The target was a YbhB/YbcL family Raf kinase inhibitor-like protein.

Target sequence: MTDQTQATNDPCYALPEVPSFELRSSTVADGTPFAEAQYSGVFGVPGGRDISPELTWSGFPDDTRSFIVTVFDPDAPTGSGFWHWAVGNIPATTTHLVEDAGSESRELLPAGAVAFPNDAGLARYIGAAPPAGSGVHRYHITVTALDVARLDLDSGASPALLGFTAGPHTIARATLVAYAGE

Starting binder sequence: RRRRRRRRNYSREDAQEVGRELYEALNEDLDEFIELFEDLADDLADFDGDPEVRFLLYAIMQYFYAFYLALLRR

Folding the sequences together gives this model.
Amino acid sequence: MTDQTQATNDPCYALPEVPSFELRSSTVADGTPFAEAQYSGVFGVPGGRDISPELTWSGFPDDTRSFIVTVFDPDAPTGSGFWHWAVGNIPATTTHLVEDAGSESRELLPAGAVAFPNDAGLARYIGAAPPAGSGVHRYHITVTALDVARLDLDSGASPALLGFTAGPHTIARATLVAYAGE
Amino acid sequence: RRRRRRRRNYSREDAQEVGRELYEALNEDLDEFIELFEDLADDLADFDGDPEVRFLLYAIMQYFYAFYLALLRR
């Protein structure tokens, strides 16, 4: 029987259970706050630079053919959270994204990868921007392993559509949770 | 409060400055926030600049407006 208290605050609760694997970041440890650099300069937060965290992952299933990387704030009071970053079609040979791989130029993403528009309509990472008094926000950094090499999606697809389309092909998932706000 | 003169065009850099102003007002003075928001909404009604910047500015405004509404309800 599922623990309903945890389910109400876990954005992955409704997703089918799949094996996990290791995801780490030299930029931000699981359960710790983002530094200023990971806050949003685009949204005008002082000190924000919209620099995506370094990500390294391992231990995913052998039949993995591609990855998705997303950053999602379920705590934004929009009715559907806020997607800060969504990258798909990452080749199975890629197990690391350098810090600032989510830059507007996309030059630091692997060949074949597609940056989808975030909820600000930009095909890039945008940083955290929780106003004072809005509470602590969780930022779910997720690497999803897929058993297909590519998803058949228009490059303008939303991160939600990306997730929906990825569902049948998902064979493992790794999540790291960063925090911002107070 | 006296209304700001309307602007029909914003650069990417201007949109970032708008973000800063909205962020600061939301953190400090909700009456100032909504006045600024309404002035910016008037600017967007007559917007004649880059459509990508118009969308970005709208996204920034709506993002912070969601927080404004949530803060009012507490």

All structures here were predicted, and each effect reflects a model's assessment of the interface rather than a measurement.

The first step, Arg12Pro, was computed to be neutral relative to the parent sequence, meaning the best binder so far, which stayed in place. Arg12, in the binder's first helix, had formed a salt bridge with the target's Glu104, whereas proline made no lasting contact. The bridge apparently contributed little.

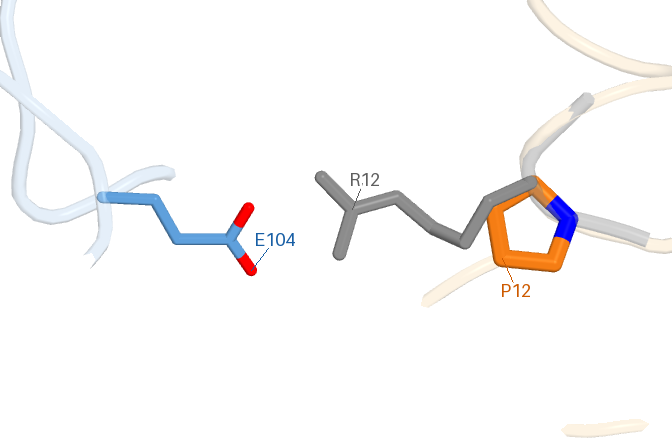
Arg12Pro near target Glu104, with the old side chain in gray, the new one in orange and the target in blue. Here and below, any dashes link polar atoms that lie close in one sampled model; the text goes by what most predictions agree on, which may be fewer bonds.

Ile60Val/Phe67Thr, in the third helix, was predicted to diminish binding sharply. Valine kept isoleucine's contact with target Phe43. Phe67, however, had nestled among the target's Pro77, Pro131, Ser134 and His137, and threonine reached only Pro131. The missing ring was the likelier cause, though the substitutions were not separated.

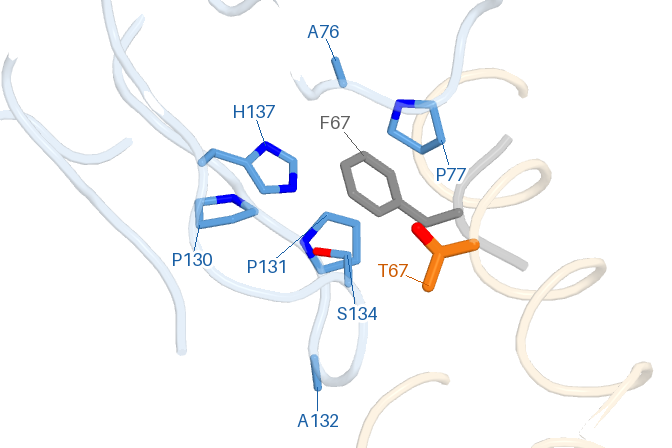
Phe67Thr among target Pro77, Pro131, Ser134 and His137.

Phe67Asn/Arg74Tyr was computed to be highly unfavorable. It removed the same ring, along with the loop arginine that had hydrogen-bonded to the backbone of target Gly133, and the binder could no longer be placed reliably.

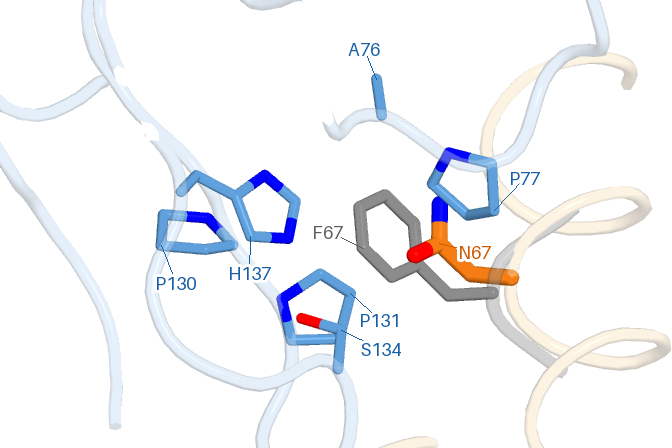
Phe67Asn beside target Pro77, Pro131 and His137.

Next came Phe67Lys alone, which greatly diminished predicted binding and left the pose uncertain. Lysine is long, but its flexible, charged side chain probably could not replace a flat aromatic face against the target's prolines.

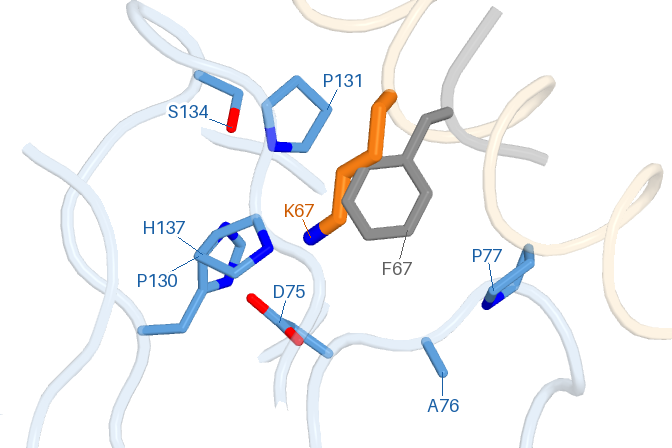
Phe67Lys near target Asp75, Pro77, Pro131 and His137.

Glu52Val/Ala66Ile was computed to be unfavorable. Valine removed a negative charge near target Glu104 without making a stable contact, while isoleucine lay against target Pro77, as alanine had. Relieving repulsion should ordinarily help, so the bulk at binder position 66 was a plausible, unconfirmed cause.

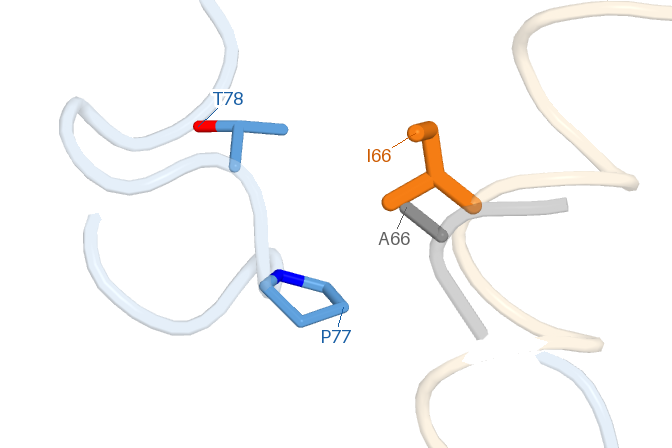
Ala66Ile beside target Pro77 and Thr78.

Gly19Ala was predicted to boost binding and became part of the parent sequence. This first-helix glycine had only grazed the target's Phe43 and Gly44, whereas alanine set its methyl group against Phe43. Added nonpolar contact and alanine's greater preference for helices may both have helped, even though binder Phe64 lost touch with target Ala129.

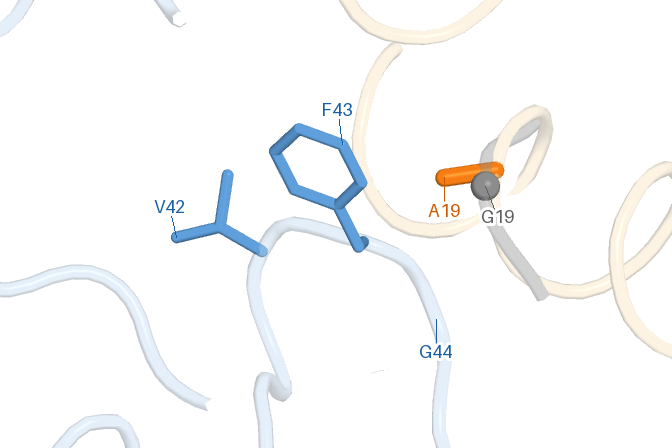
Gly19Ala beside target Val42, Phe43 and Gly44.

With Asn27Ser, predicted binding was essentially unchanged, and the substitution was not kept. Asparagine had rested on target Ala132 and hydrogen-bonded to its backbone, which the shorter serine scarcely reached. Either that bond mattered little, or a new contact between binder Tyr23 and target Pro131 compensated.

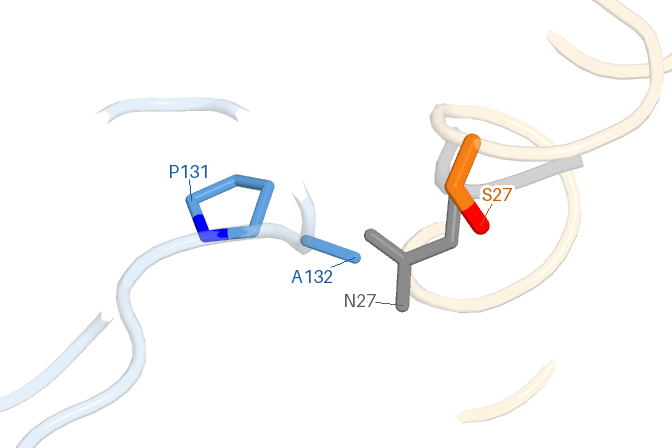
Asn27Ser near target Pro131 and Ala132.

The Phe64Met/Ala66Leu step was computed to be unfavorable. Methionine retained phenylalanine's contact with target Phe43 but lost Pro131. Leucine, despite its size, only brushed the target's Pro77 and Thr78, where alanine had sat snugly. Either substitution could have been responsible, although this again hinted that binder position 66 suited a small residue.

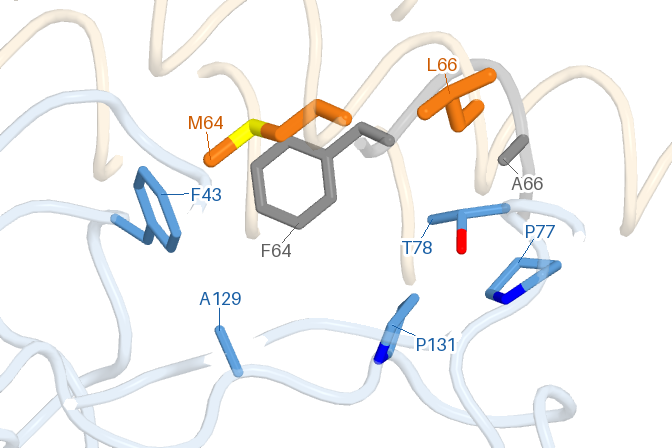
Phe64Met/Ala66Leu with target Phe43, Pro77, Thr78 and Pro131.

Ala19Met/Phe67Trp was predicted to diminish binding substantially. Methionine made only glancing contact with target Val42, Phe43 and Gly44, giving up alanine's close fit. Tryptophan kept all of phenylalanine's partners, but binder Phe55 and Tyr63 lost their packing against target Ala120 and Ala129, respectively. One or both larger side chains may have shifted the helices.

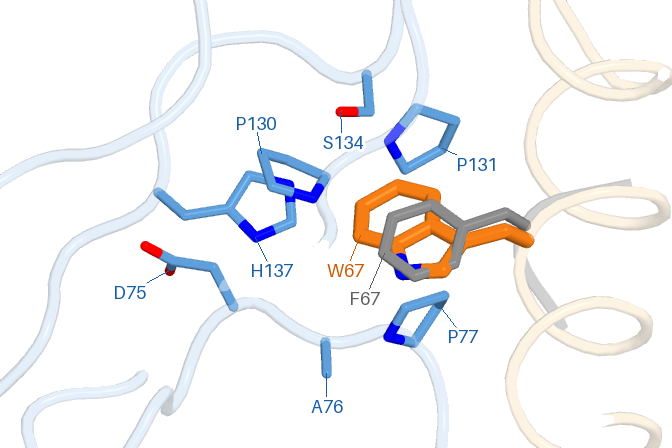
Phe67Trp among target Pro77, Pro131, Ser134 and His137.

For Tyr63Glu/Leu71Tyr, the computed effect was strongly unfavorable, with no dependable model of the complex. Tyr63 had lain against the target's Phe43, Phe82 and Ala129, while Leu71 had merely skimmed Ala132 and Gly133. Trading an aromatic ring for a negative charge in that nonpolar patch seemed the more probable cause.

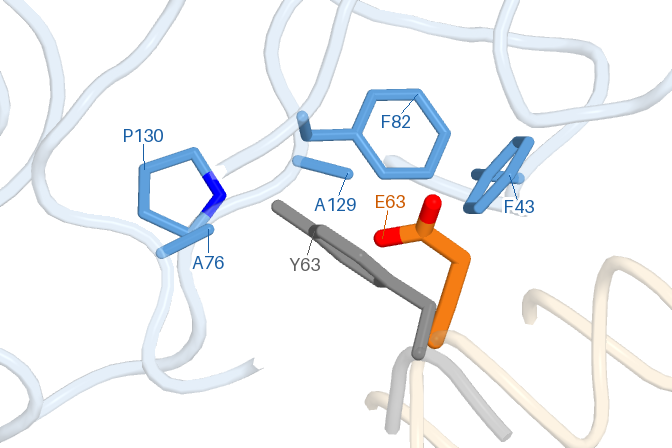
Tyr63Glu, laid onto the earlier design's pose, with target Phe43, Phe82 and Ala129.

Ala66Pro severely diminished predicted binding. Alanine had fitted against target Pro77 and Thr78, but the variant had no trustworthy placement. Proline lacks the backbone hydrogen needed for regular helical bonding, so it probably distorted the stretch carrying the binder's Tyr63, Phe64 and Phe67.

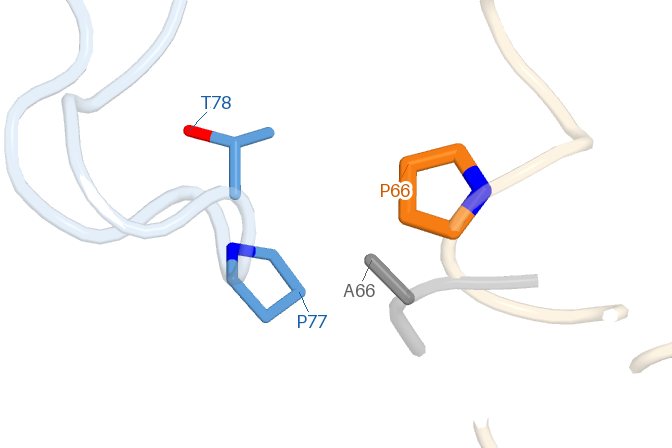
Ala66Pro beside target Pro77 and Thr78.

Leu26Val/Phe64Tyr was computed to be favorable, and both substitutions joined Ala19 in the parent sequence. Valine preserved leucine's contact with target Pro131. Tyrosine kept the ring against target Phe43 and Pro131 and added a hydrogen bond to the Phe43 backbone, while binder Gln16 lost its bond to target Gly41. Gaining a polar anchor without sacrificing aromatic packing was an appealing explanation, but valine may also have contributed.

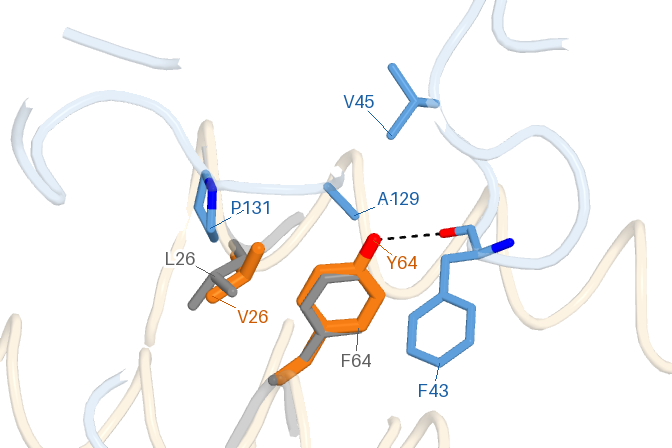
Leu26Val/Phe64Tyr with target Phe43, Val45, Ala129 and Pro131.

Phe47Ala/Tyr64Phe was predicted to diminish binding greatly, leaving the binder's placement unresolved. The reversion removed the new hydroxyl, although phenylalanine had been tolerated there alongside Leu26. Phe47, in a binder loop, had made no consistent target contact and may instead have supported the binder's own fold. The contacts alone did not explain so large a loss.

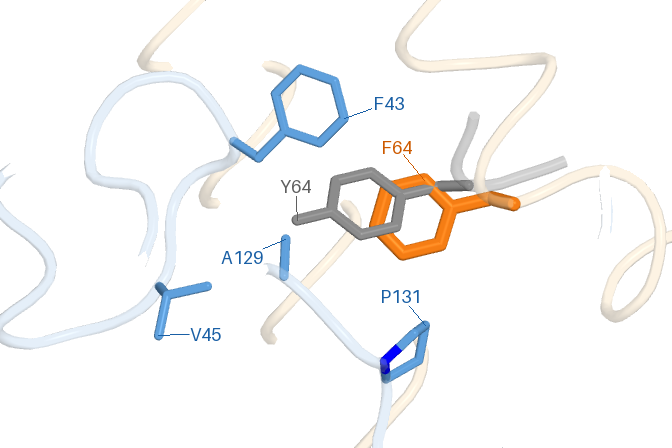
Tyr64Phe near target Phe43, Val45 and Pro131.

Gln16Lys/Leu71Ser made little difference to predicted binding and was not carried forward. Lysine leaned on target Gly41, which glutamine had hardly reached, while serine gave up leucine's contact with target Gly133. Binder Arg74 also lost its hydrogen bond there, so gains and losses may have balanced.

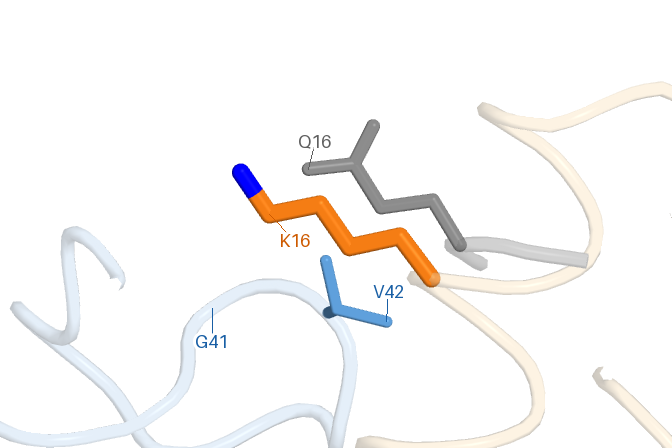
Gln16Lys beside target Gly41 and Val42.

The Tyr23Ile/Tyr64Ser step was computed to be very unfavorable and gave no reliable complex. Tyr23 had covered the target's Gly44, Val45 and Pro46, and Tyr64 had spanned Phe43 and Pro131. The smaller replacements presumably could not cover those surfaces, though their separate costs remained unknown.

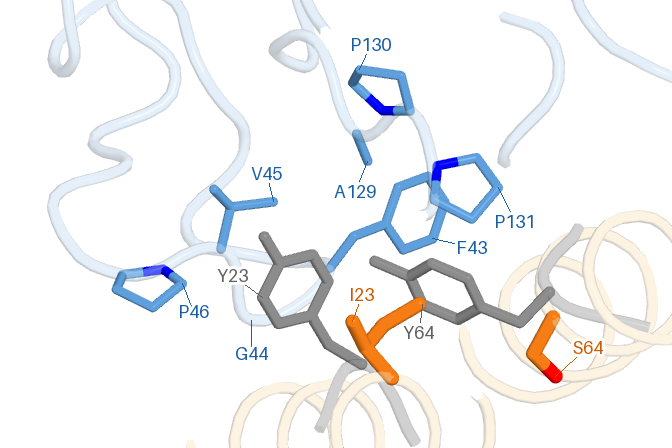
Tyr23Ile/Tyr64Ser with target Phe43, Val45, Pro46 and Pro131.

Phe67Asn, this time alone, was predicted to diminish binding steeply. Asparagine held on to target Pro131 but lost Pro77, Ser134 and His137, just as threonine had. A small polar side chain appeared unable to fill the space between these target residues.

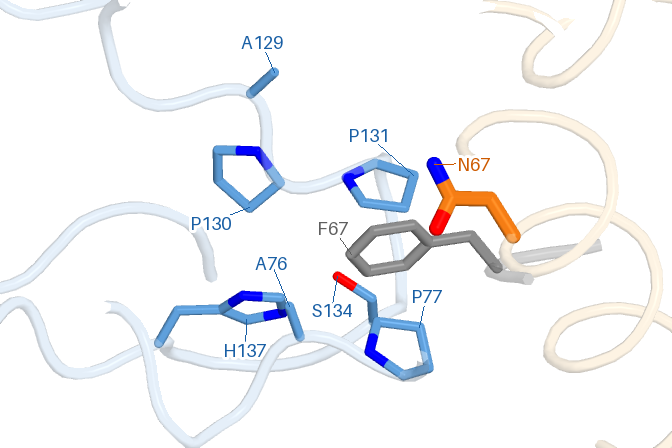
Phe67Asn among target Pro77, Pro131, Ser134 and His137.

Arg12Lys/Tyr23Asn was computed to be strongly unfavorable. Lysine lost the salt bridge to target Glu104, and asparagine kept target Gly44 and Val45 but missed Pro46. The binder's Ile60 and Tyr64 also stopped packing against target Phe43. Since the bridge had seemed dispensable with Arg12Pro, losing the Tyr23 ring was the more plausible cause.

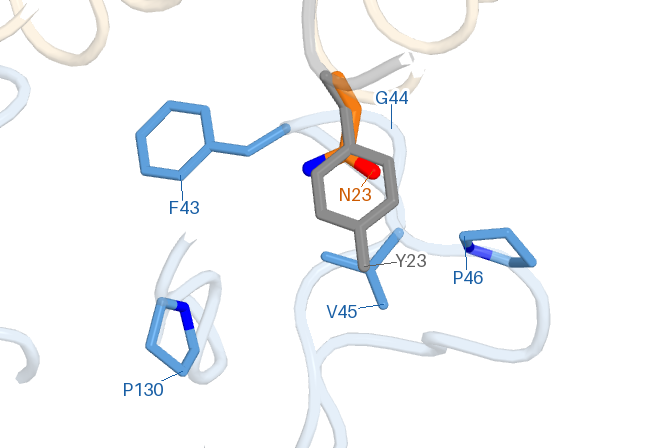
Tyr23Asn beside target Gly44, Val45 and Pro46.

The best design overall carried Gly19Ala/Leu26Val/Phe64Tyr. It was predicted to bind far better than the starting binder, with a confidently modelled interface.

Final binder sequence: RRRRRRRRNYSREDAQEVARELYEAVNEDLDEFIELFEDLADDLADFDGDPEVRFLLYAIMQYYYAFYLALLRR

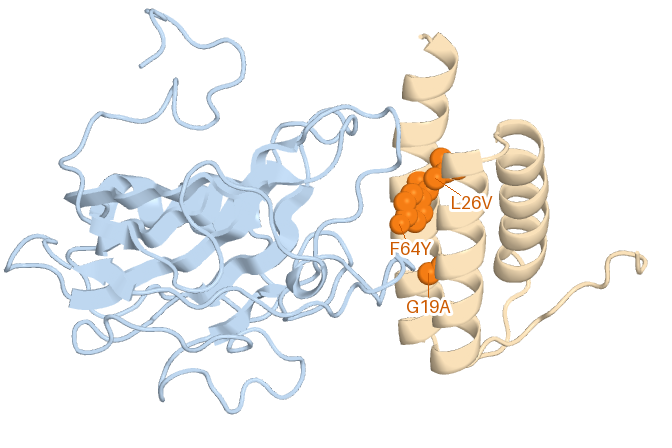
The final complex, with the target in pale blue, the binder in pale orange and the side chains that differ from the start as orange spheres.

Against this target, the predictions favored aromatic side chains presented from helices onto largely nonpolar, proline-rich loops. The clearest case was binder Phe67, set among target Pro77, Pro131, Ser134 and His137. Paired substitutions also supported binder tyrosines at 23, over target Val45 and Pro46, at 63, against target Phe43 and Phe82, and at 64, where packing came with a backbone hydrogen bond.

Around those rings, the predictions favored alanine at binder positions 19 and 66 and accommodated valine at 26, while the polar contacts of Arg12, Asn27 and Arg74 looked negotiable. They argued against polar or charged replacements for Phe67 and proline at 66. More tentatively, they also argued against removing the other interface rings or binder Phe47, and against adding bulk at 19, 66 or 67.